# Designing a minibinder for a Cyclobacterium oxidoreductase

The target is a molybdopterin-dependent oxidoreductase from Cyclobacterium, or possibly one domain of it. Its binding site combines a proline-rich loop with neighboring strands and helices.

Target sequence: MVDDLMQMGPEELRIKDKDGNRLTFKGVNLSKVLEKAGAPTSARIRGENLAKYILIHAKDGYQAVFSLTEVDSSFTDAMVLLVFQEDGKPLPPGIGPFRLVVPHEKKQARWVREVIEIEIKSANE

Starting binder, 83 residues: SIEELEEELERVMERYNRQVFAMLQNLKITVDDGKKRKQKSDYLREIYKEIWREYRRVARELNRERRRSGGGDGDDDYYYYYQ

Every structure and outcome here reflects a computer prediction of the interface, and none comes from an experiment. Each variant is made from, and compared with, the parent sequence, meaning the best design so far. Replacements always refer to the binder.

## Tyrosines at the proline-rich loop

Binder Y16 hydrogen-bonds to the target backbone at F84 and L91, and binder Y48 does so at L91, P92 and G96. Does Y16I/Y48F disrupt association with the target?

Result: Yes, predicted association is severely disrupted. No reliable binding arrangement emerges. Losing the tyrosine hydroxyls is a plausible cause, though the replacements cannot be judged separately.

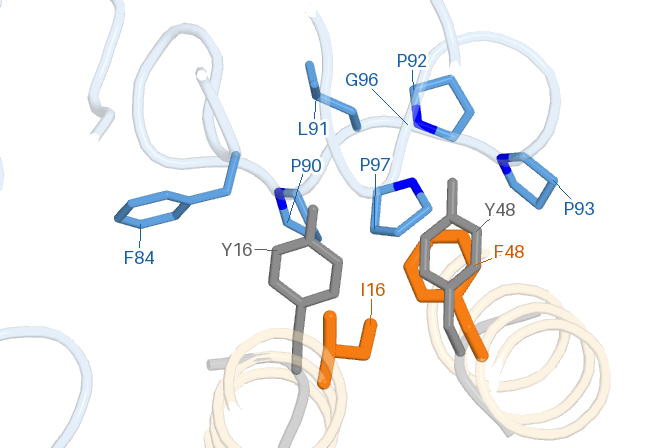
Y16I/Y48F, with old side chains gray, new ones orange, and target residues including F84, L91 and G96 blue. These views use one predicted model apiece and draw its polar contacts as dashes; only those that persist from model to model count as bonds in the text.

Binder Y16 also rests against target F84 and P90, while binder Y78 only grazes target E86 and D87. Does Y16E/Y78W improve affinity?

Result: No, predicted affinity drops sharply. Binder E16 keeps target P90 and bonds to Q85 but loses the backbone bonds, and binder W78 merely brushes target K89. Glutamate probably cannot match tyrosine's reach or hydrogen-bond donation.

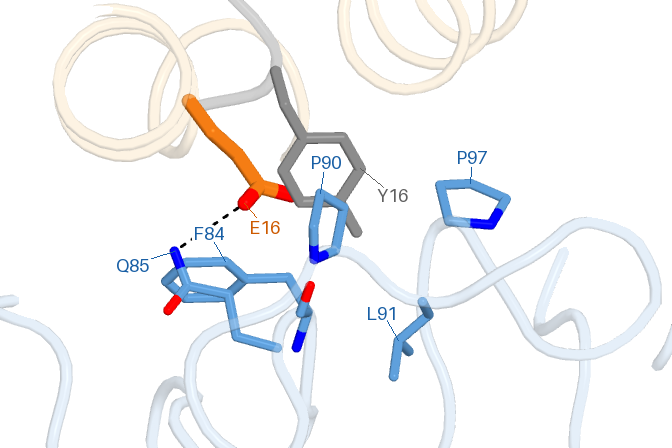
Y16E beside target F84, Q85, P90 and L91.

## The first helix and its flanking contacts

Binder F21 touches target D4, L5 and M8, and binder K28 forms a salt bridge with target E117. Is F21M/K28H harmful or helpful to the complex?

Result: Harmful, in the prediction. Binder M21 touches target L5 and F84, while H28 trades the salt bridge for a hydrogen bond. Either the altered packing or the lost charge pairing could be responsible.

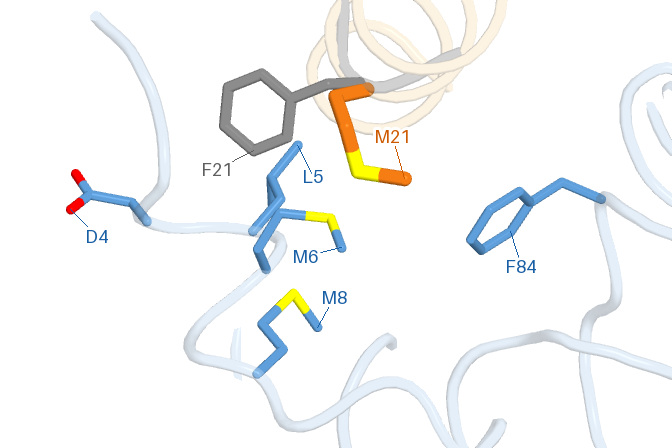
F21M near target D4, L5, M8 and F84.

Does F21N, which puts a small amide in place of the ring lying against target D4, L5 and M8, disrupt association?

Result: No, modelled association is essentially unaffected. Binder N21 hydrogen-bonds to the backbone of target D4 and L5, and binder L24 gains contact with L5. These may compensate for the missing ring.

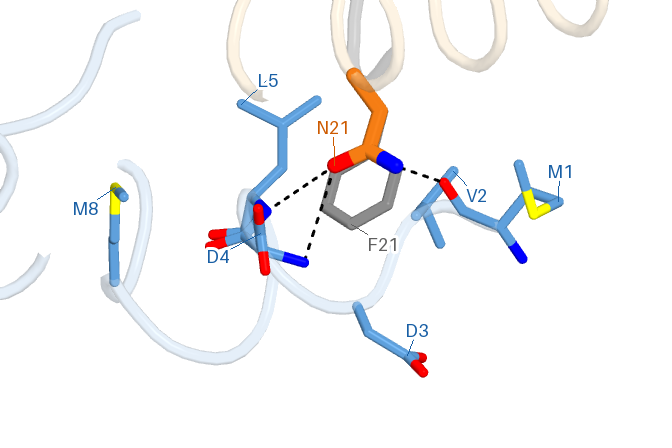
F21N beside target D4, L5 and M8.

Binder Y55, on the second helix, leans on target K89 and P90. Does Y55W improve affinity?

Result: No, predicted affinity is steady. Tryptophan meets the same residues, so its larger ring seems to add little.

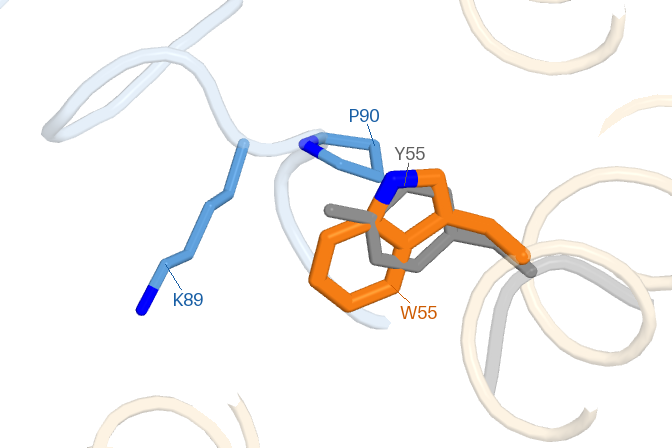
Y55W against target K89 and P90.

Binder V20 sits against target F84 and F98, and binder loop residue I29 against target A37 and I118. Is V20I/I29S harmful or helpful?

Result: Helpful, by a large predicted margin, and this variant becomes the parent sequence. Binder I20 adds target L5 and P97 to its contacts, while S29 has no lasting partner. Binder L27 gains target L82, F98 and V115 as binder K28 and T30 lose backbone bonds to target I118. Fuller hydrophobic packing, a rearranged loop or both may explain the gain.

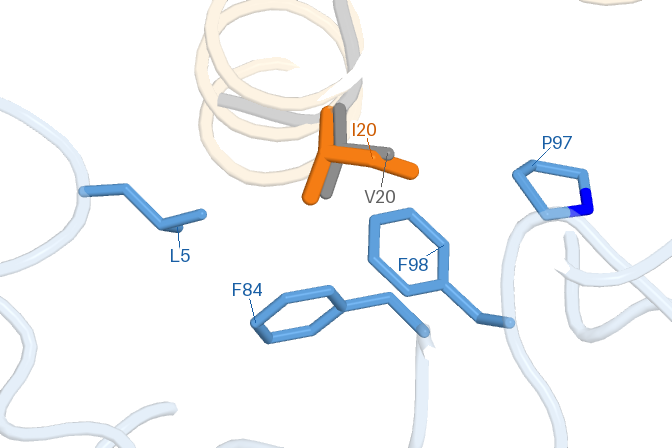
V20I among target L5, F84, P97 and F98.

## The aromatic face of the first helix

Binder Y16 still bonds to the backbone of target F84 and L91. Does Y16W disrupt association?

Result: Yes, predicted association is disrupted. Tryptophan touches target F84, Q85 and P90 without making those bonds, and binder N17 loses its bond to Q85. Aromatic bulk apparently cannot replace a well-placed hydroxyl.

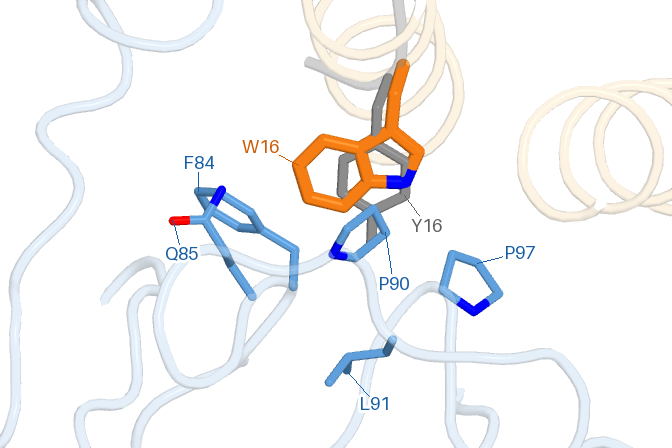
Y16W beside target F84, Q85, P90 and L91.

Binder Y16 lays its ring against target F84 and P90, and binder F21 now touches target D4 and L5. Does Y16F/F21L improve affinity?

Result: No, computed affinity drops. Leucine preserves its position's contacts, but binder F16 retains only target P90 and makes no backbone bonds. The missing hydroxyl is the likelier cause, although this variant does not isolate it.

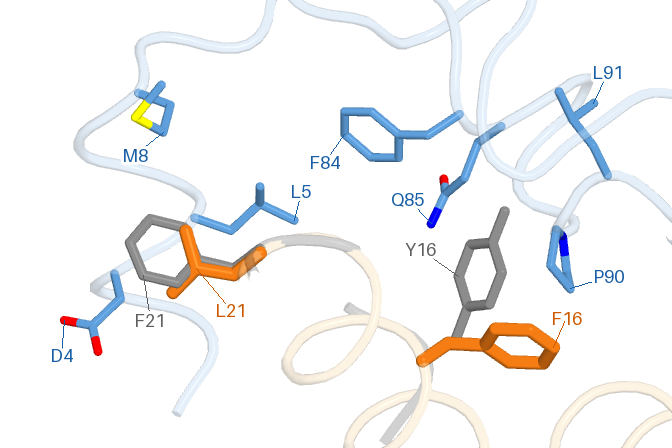
Y16F/F21L near target D4, L5, F84 and P90.

With binder F21 against target D4 and L5, and binder Y55 against target K89 and P90, is F21I/Y55L harmful or helpful?

Result: Very harmful, according to the prediction. Isoleucine keeps only target L5 and leucine only P90, while binder Y16 loses its bond to target L91. Removing both rings may loosen the surrounding interface.

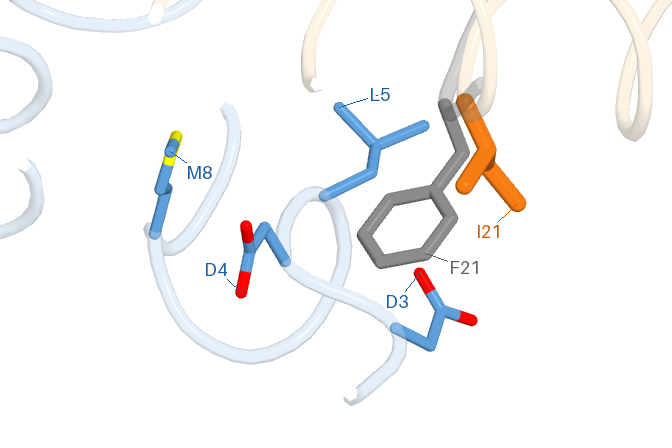
F21I near target D4, L5 and M8.

## The binder loop and the target strand

Binder N17 touches target L5 and bonds to Q85. Binder V31 touches target A37 and pairs backbones with I118. Does N17F/V31T disrupt association?

Result: Yes, modelled association is disrupted. The binder sits differently, with F17 against target D4, L5, M8, L82 and F98, and T31 disengaged. The new ring may draw the binder into a less favorable position, but neither replacement is tested alone.

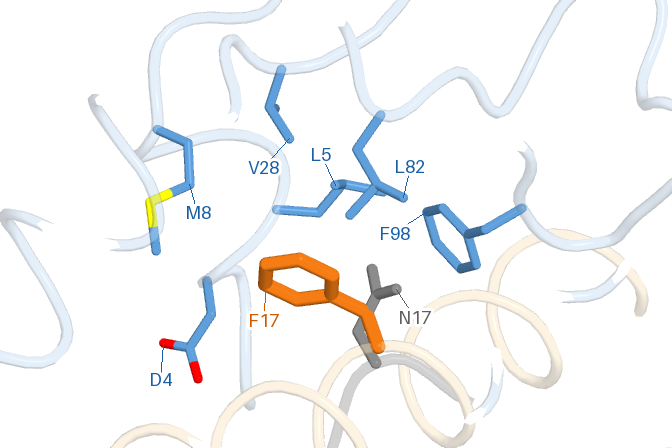
N17F near target L5, M8, L82 and F98, with the old binder overlaid on the new pose.

Does V31G, which removes the side chain that meets target A37 and I118, improve affinity?

Result: Yes, predicted affinity improves, and V31G joins the parent sequence. Glycine makes no persistent contact, but binder L27 now pairs backbones with target I118, and binder S29 bonds to target E117. Added flexibility probably lets the loop settle differently along this strand.

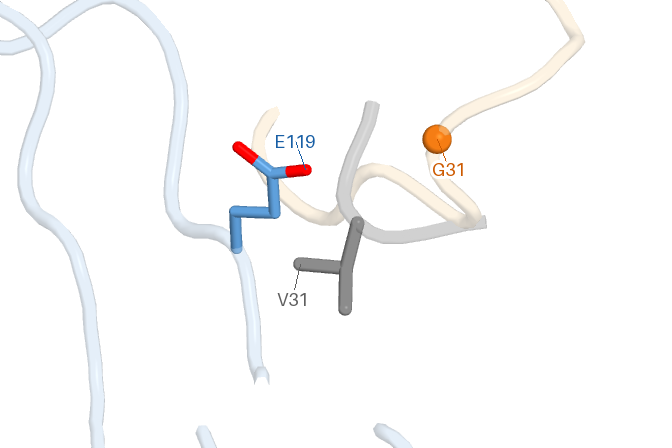
V31G near target E119, with the old binder overlaid on the new pose.

## Across the helices and their connecting loop

Binder W52 covers target P90, L91, P92 and P93. Is W52F harmful or helpful?

Result: Neither; the prediction is roughly neutral. Phenylalanine covers the same stretch, suggesting that a smaller aromatic face suffices against these prolines.

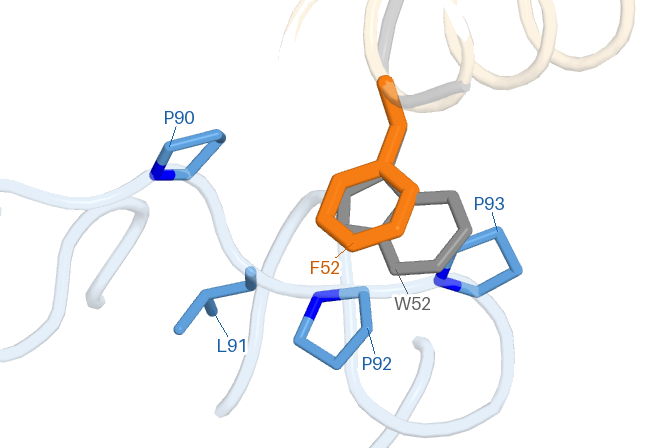
W52F against target P90 through P93.

Binder Y16 bonds to target F84 and L91, while binder F21 meets target D4, L5 and M8. Does Y16Q/F21Q disrupt association?

Result: Yes, computed association is greatly weakened. Binder Q16 keeps only target P90, binder Q21 loses target M8, and binder N17 loses its bond to target Q85. Flexible amides likely fail to reproduce the rings' combined reach and packing.

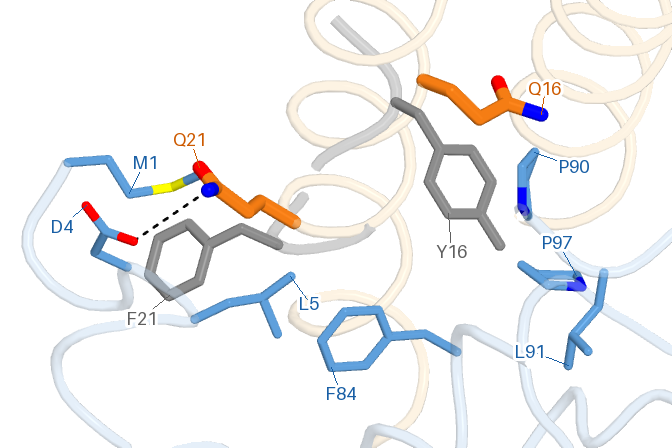
Y16Q/F21Q near target D4, L5, F84 and P90.

Binder D32 lies in the loop with no regular target partner. Does reversing its charge with D32K improve affinity?

Result: No, expected affinity is steady. Lysine also finds no partner, so charge here probably matters little.

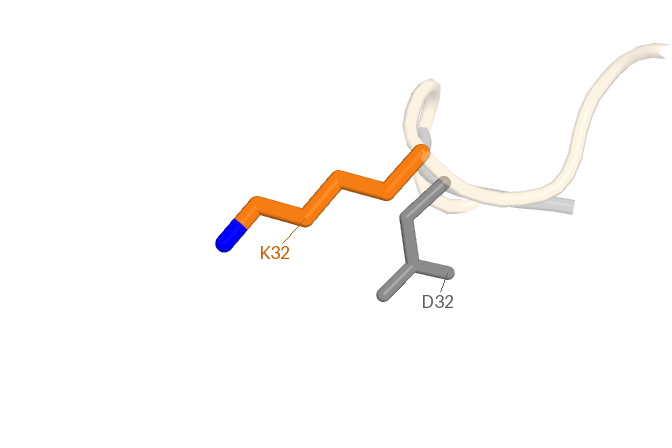
D32K, with no target residue near enough to draw.

Binder S41, on the second helix, only skims target I116. Is S41F harmful or helpful?

Result: Neither; predicted binding hardly changes. The ring reaches target F98 and I116, but binder L24 loses target M8 and binder R45 loses its bond to target G96. The gains and losses may cancel.

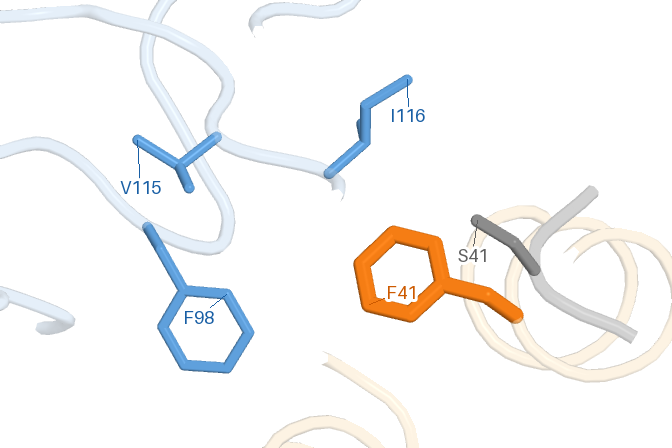
S41F beside target F98, V115 and I116.

Binder Y55 still rests on target K89 and P90. Does Y55W disrupt association in the current parent sequence?

Result: No, modelled association is about the same. The contacts again persist, suggesting that either ring suits this position.

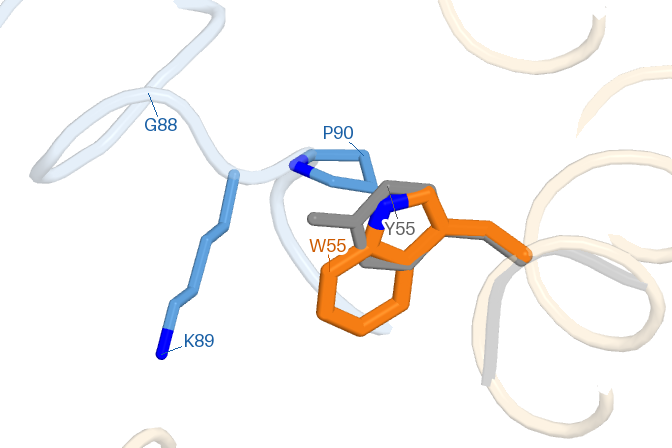
Y55W beside target G88, K89 and P90.

Binder D32 remains free of the target, and binder W52 spans target P90 through P93. Does combining D32K/W52F improve affinity?

Result: No, predicted affinity holds steady. Lysine stays unengaged and phenylalanine keeps the same partners, consistent with each replacement's behavior alone.

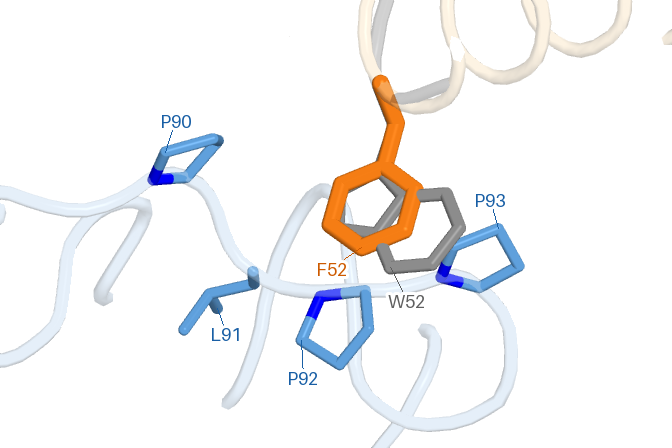
W52F alongside target P90, L91, P92 and P93.

Binder I20 nestles among target L5, F84, P97 and F98. Is I20L harmful or helpful?

Result: Harmful, as modelled. Leucine touches the same residues, yet binder M13, Y16 and N17 lose packing against target Q85, F84 and L5, respectively. Moving the side chain's branch point may nudge the helix out of its close fit.

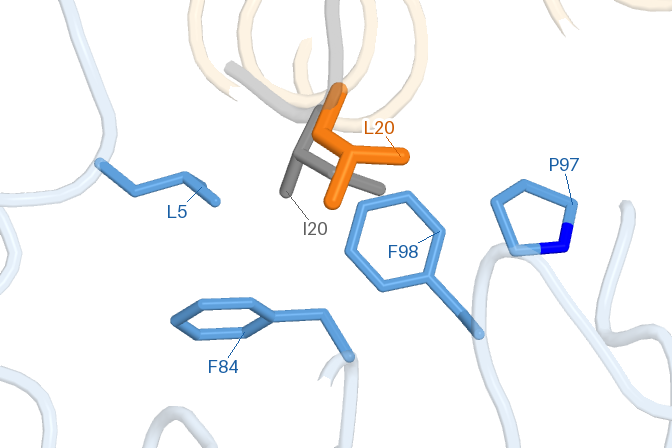
I20L among target L5, F84, P97 and F98.

## The whole interface

The best design carries V20I/I29S/V31G. It is predicted to bind far better than the starting binder, with a confidently modelled interface.

Final binder: SIEELEEELERVMERYNRQIFAMLQNLKSTGDDGKKRKQKSDYLREIYKEIWREYRRVARELNRERRRSGGGDGDDDYYYYYQ

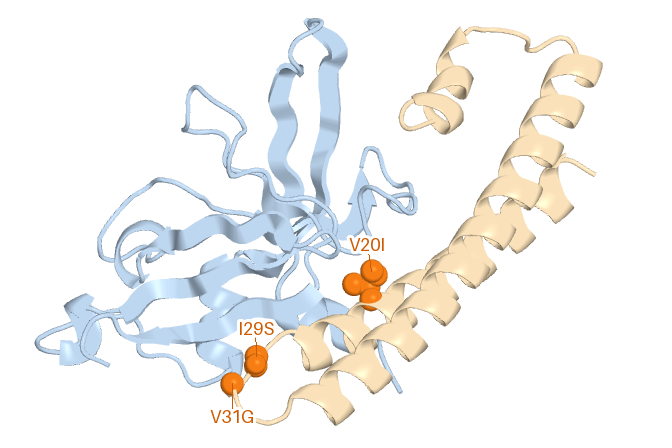
The final complex, with the target pale blue, the binder pale orange and side chains that differ from the start as orange spheres.

What does this target want from a binder? The predictions favor tyrosine at binder position 16, where a ring and hydroxyl together engage target F84, P90 and L91. Binder Y48 bonds to the same target loop, although its importance is never tested alone. Aromatic faces suit the prolines, with tryptophan or phenylalanine serving at position 52 and tyrosine or tryptophan at 55.

At the hydrophobic patch around target F84 and F98, the predictions prefer isoleucine to leucine at binder position 20. Position 21 accepts phenylalanine or, in the starting binder, a backbone-bonding asparagine. Along the target strand, they favor glycine at 31 in a loop carrying serine at 29, with binder L27 and S29 pairing with the backbone of target I118.

The changes to avoid, on these predictions, are replacing Y16, swapping I20 for leucine, and the pairs F21M/K28H, F21I/Y55L and N17F/V31T. Extra bulk at 41 and a reversed charge at 32 bring no predicted benefit.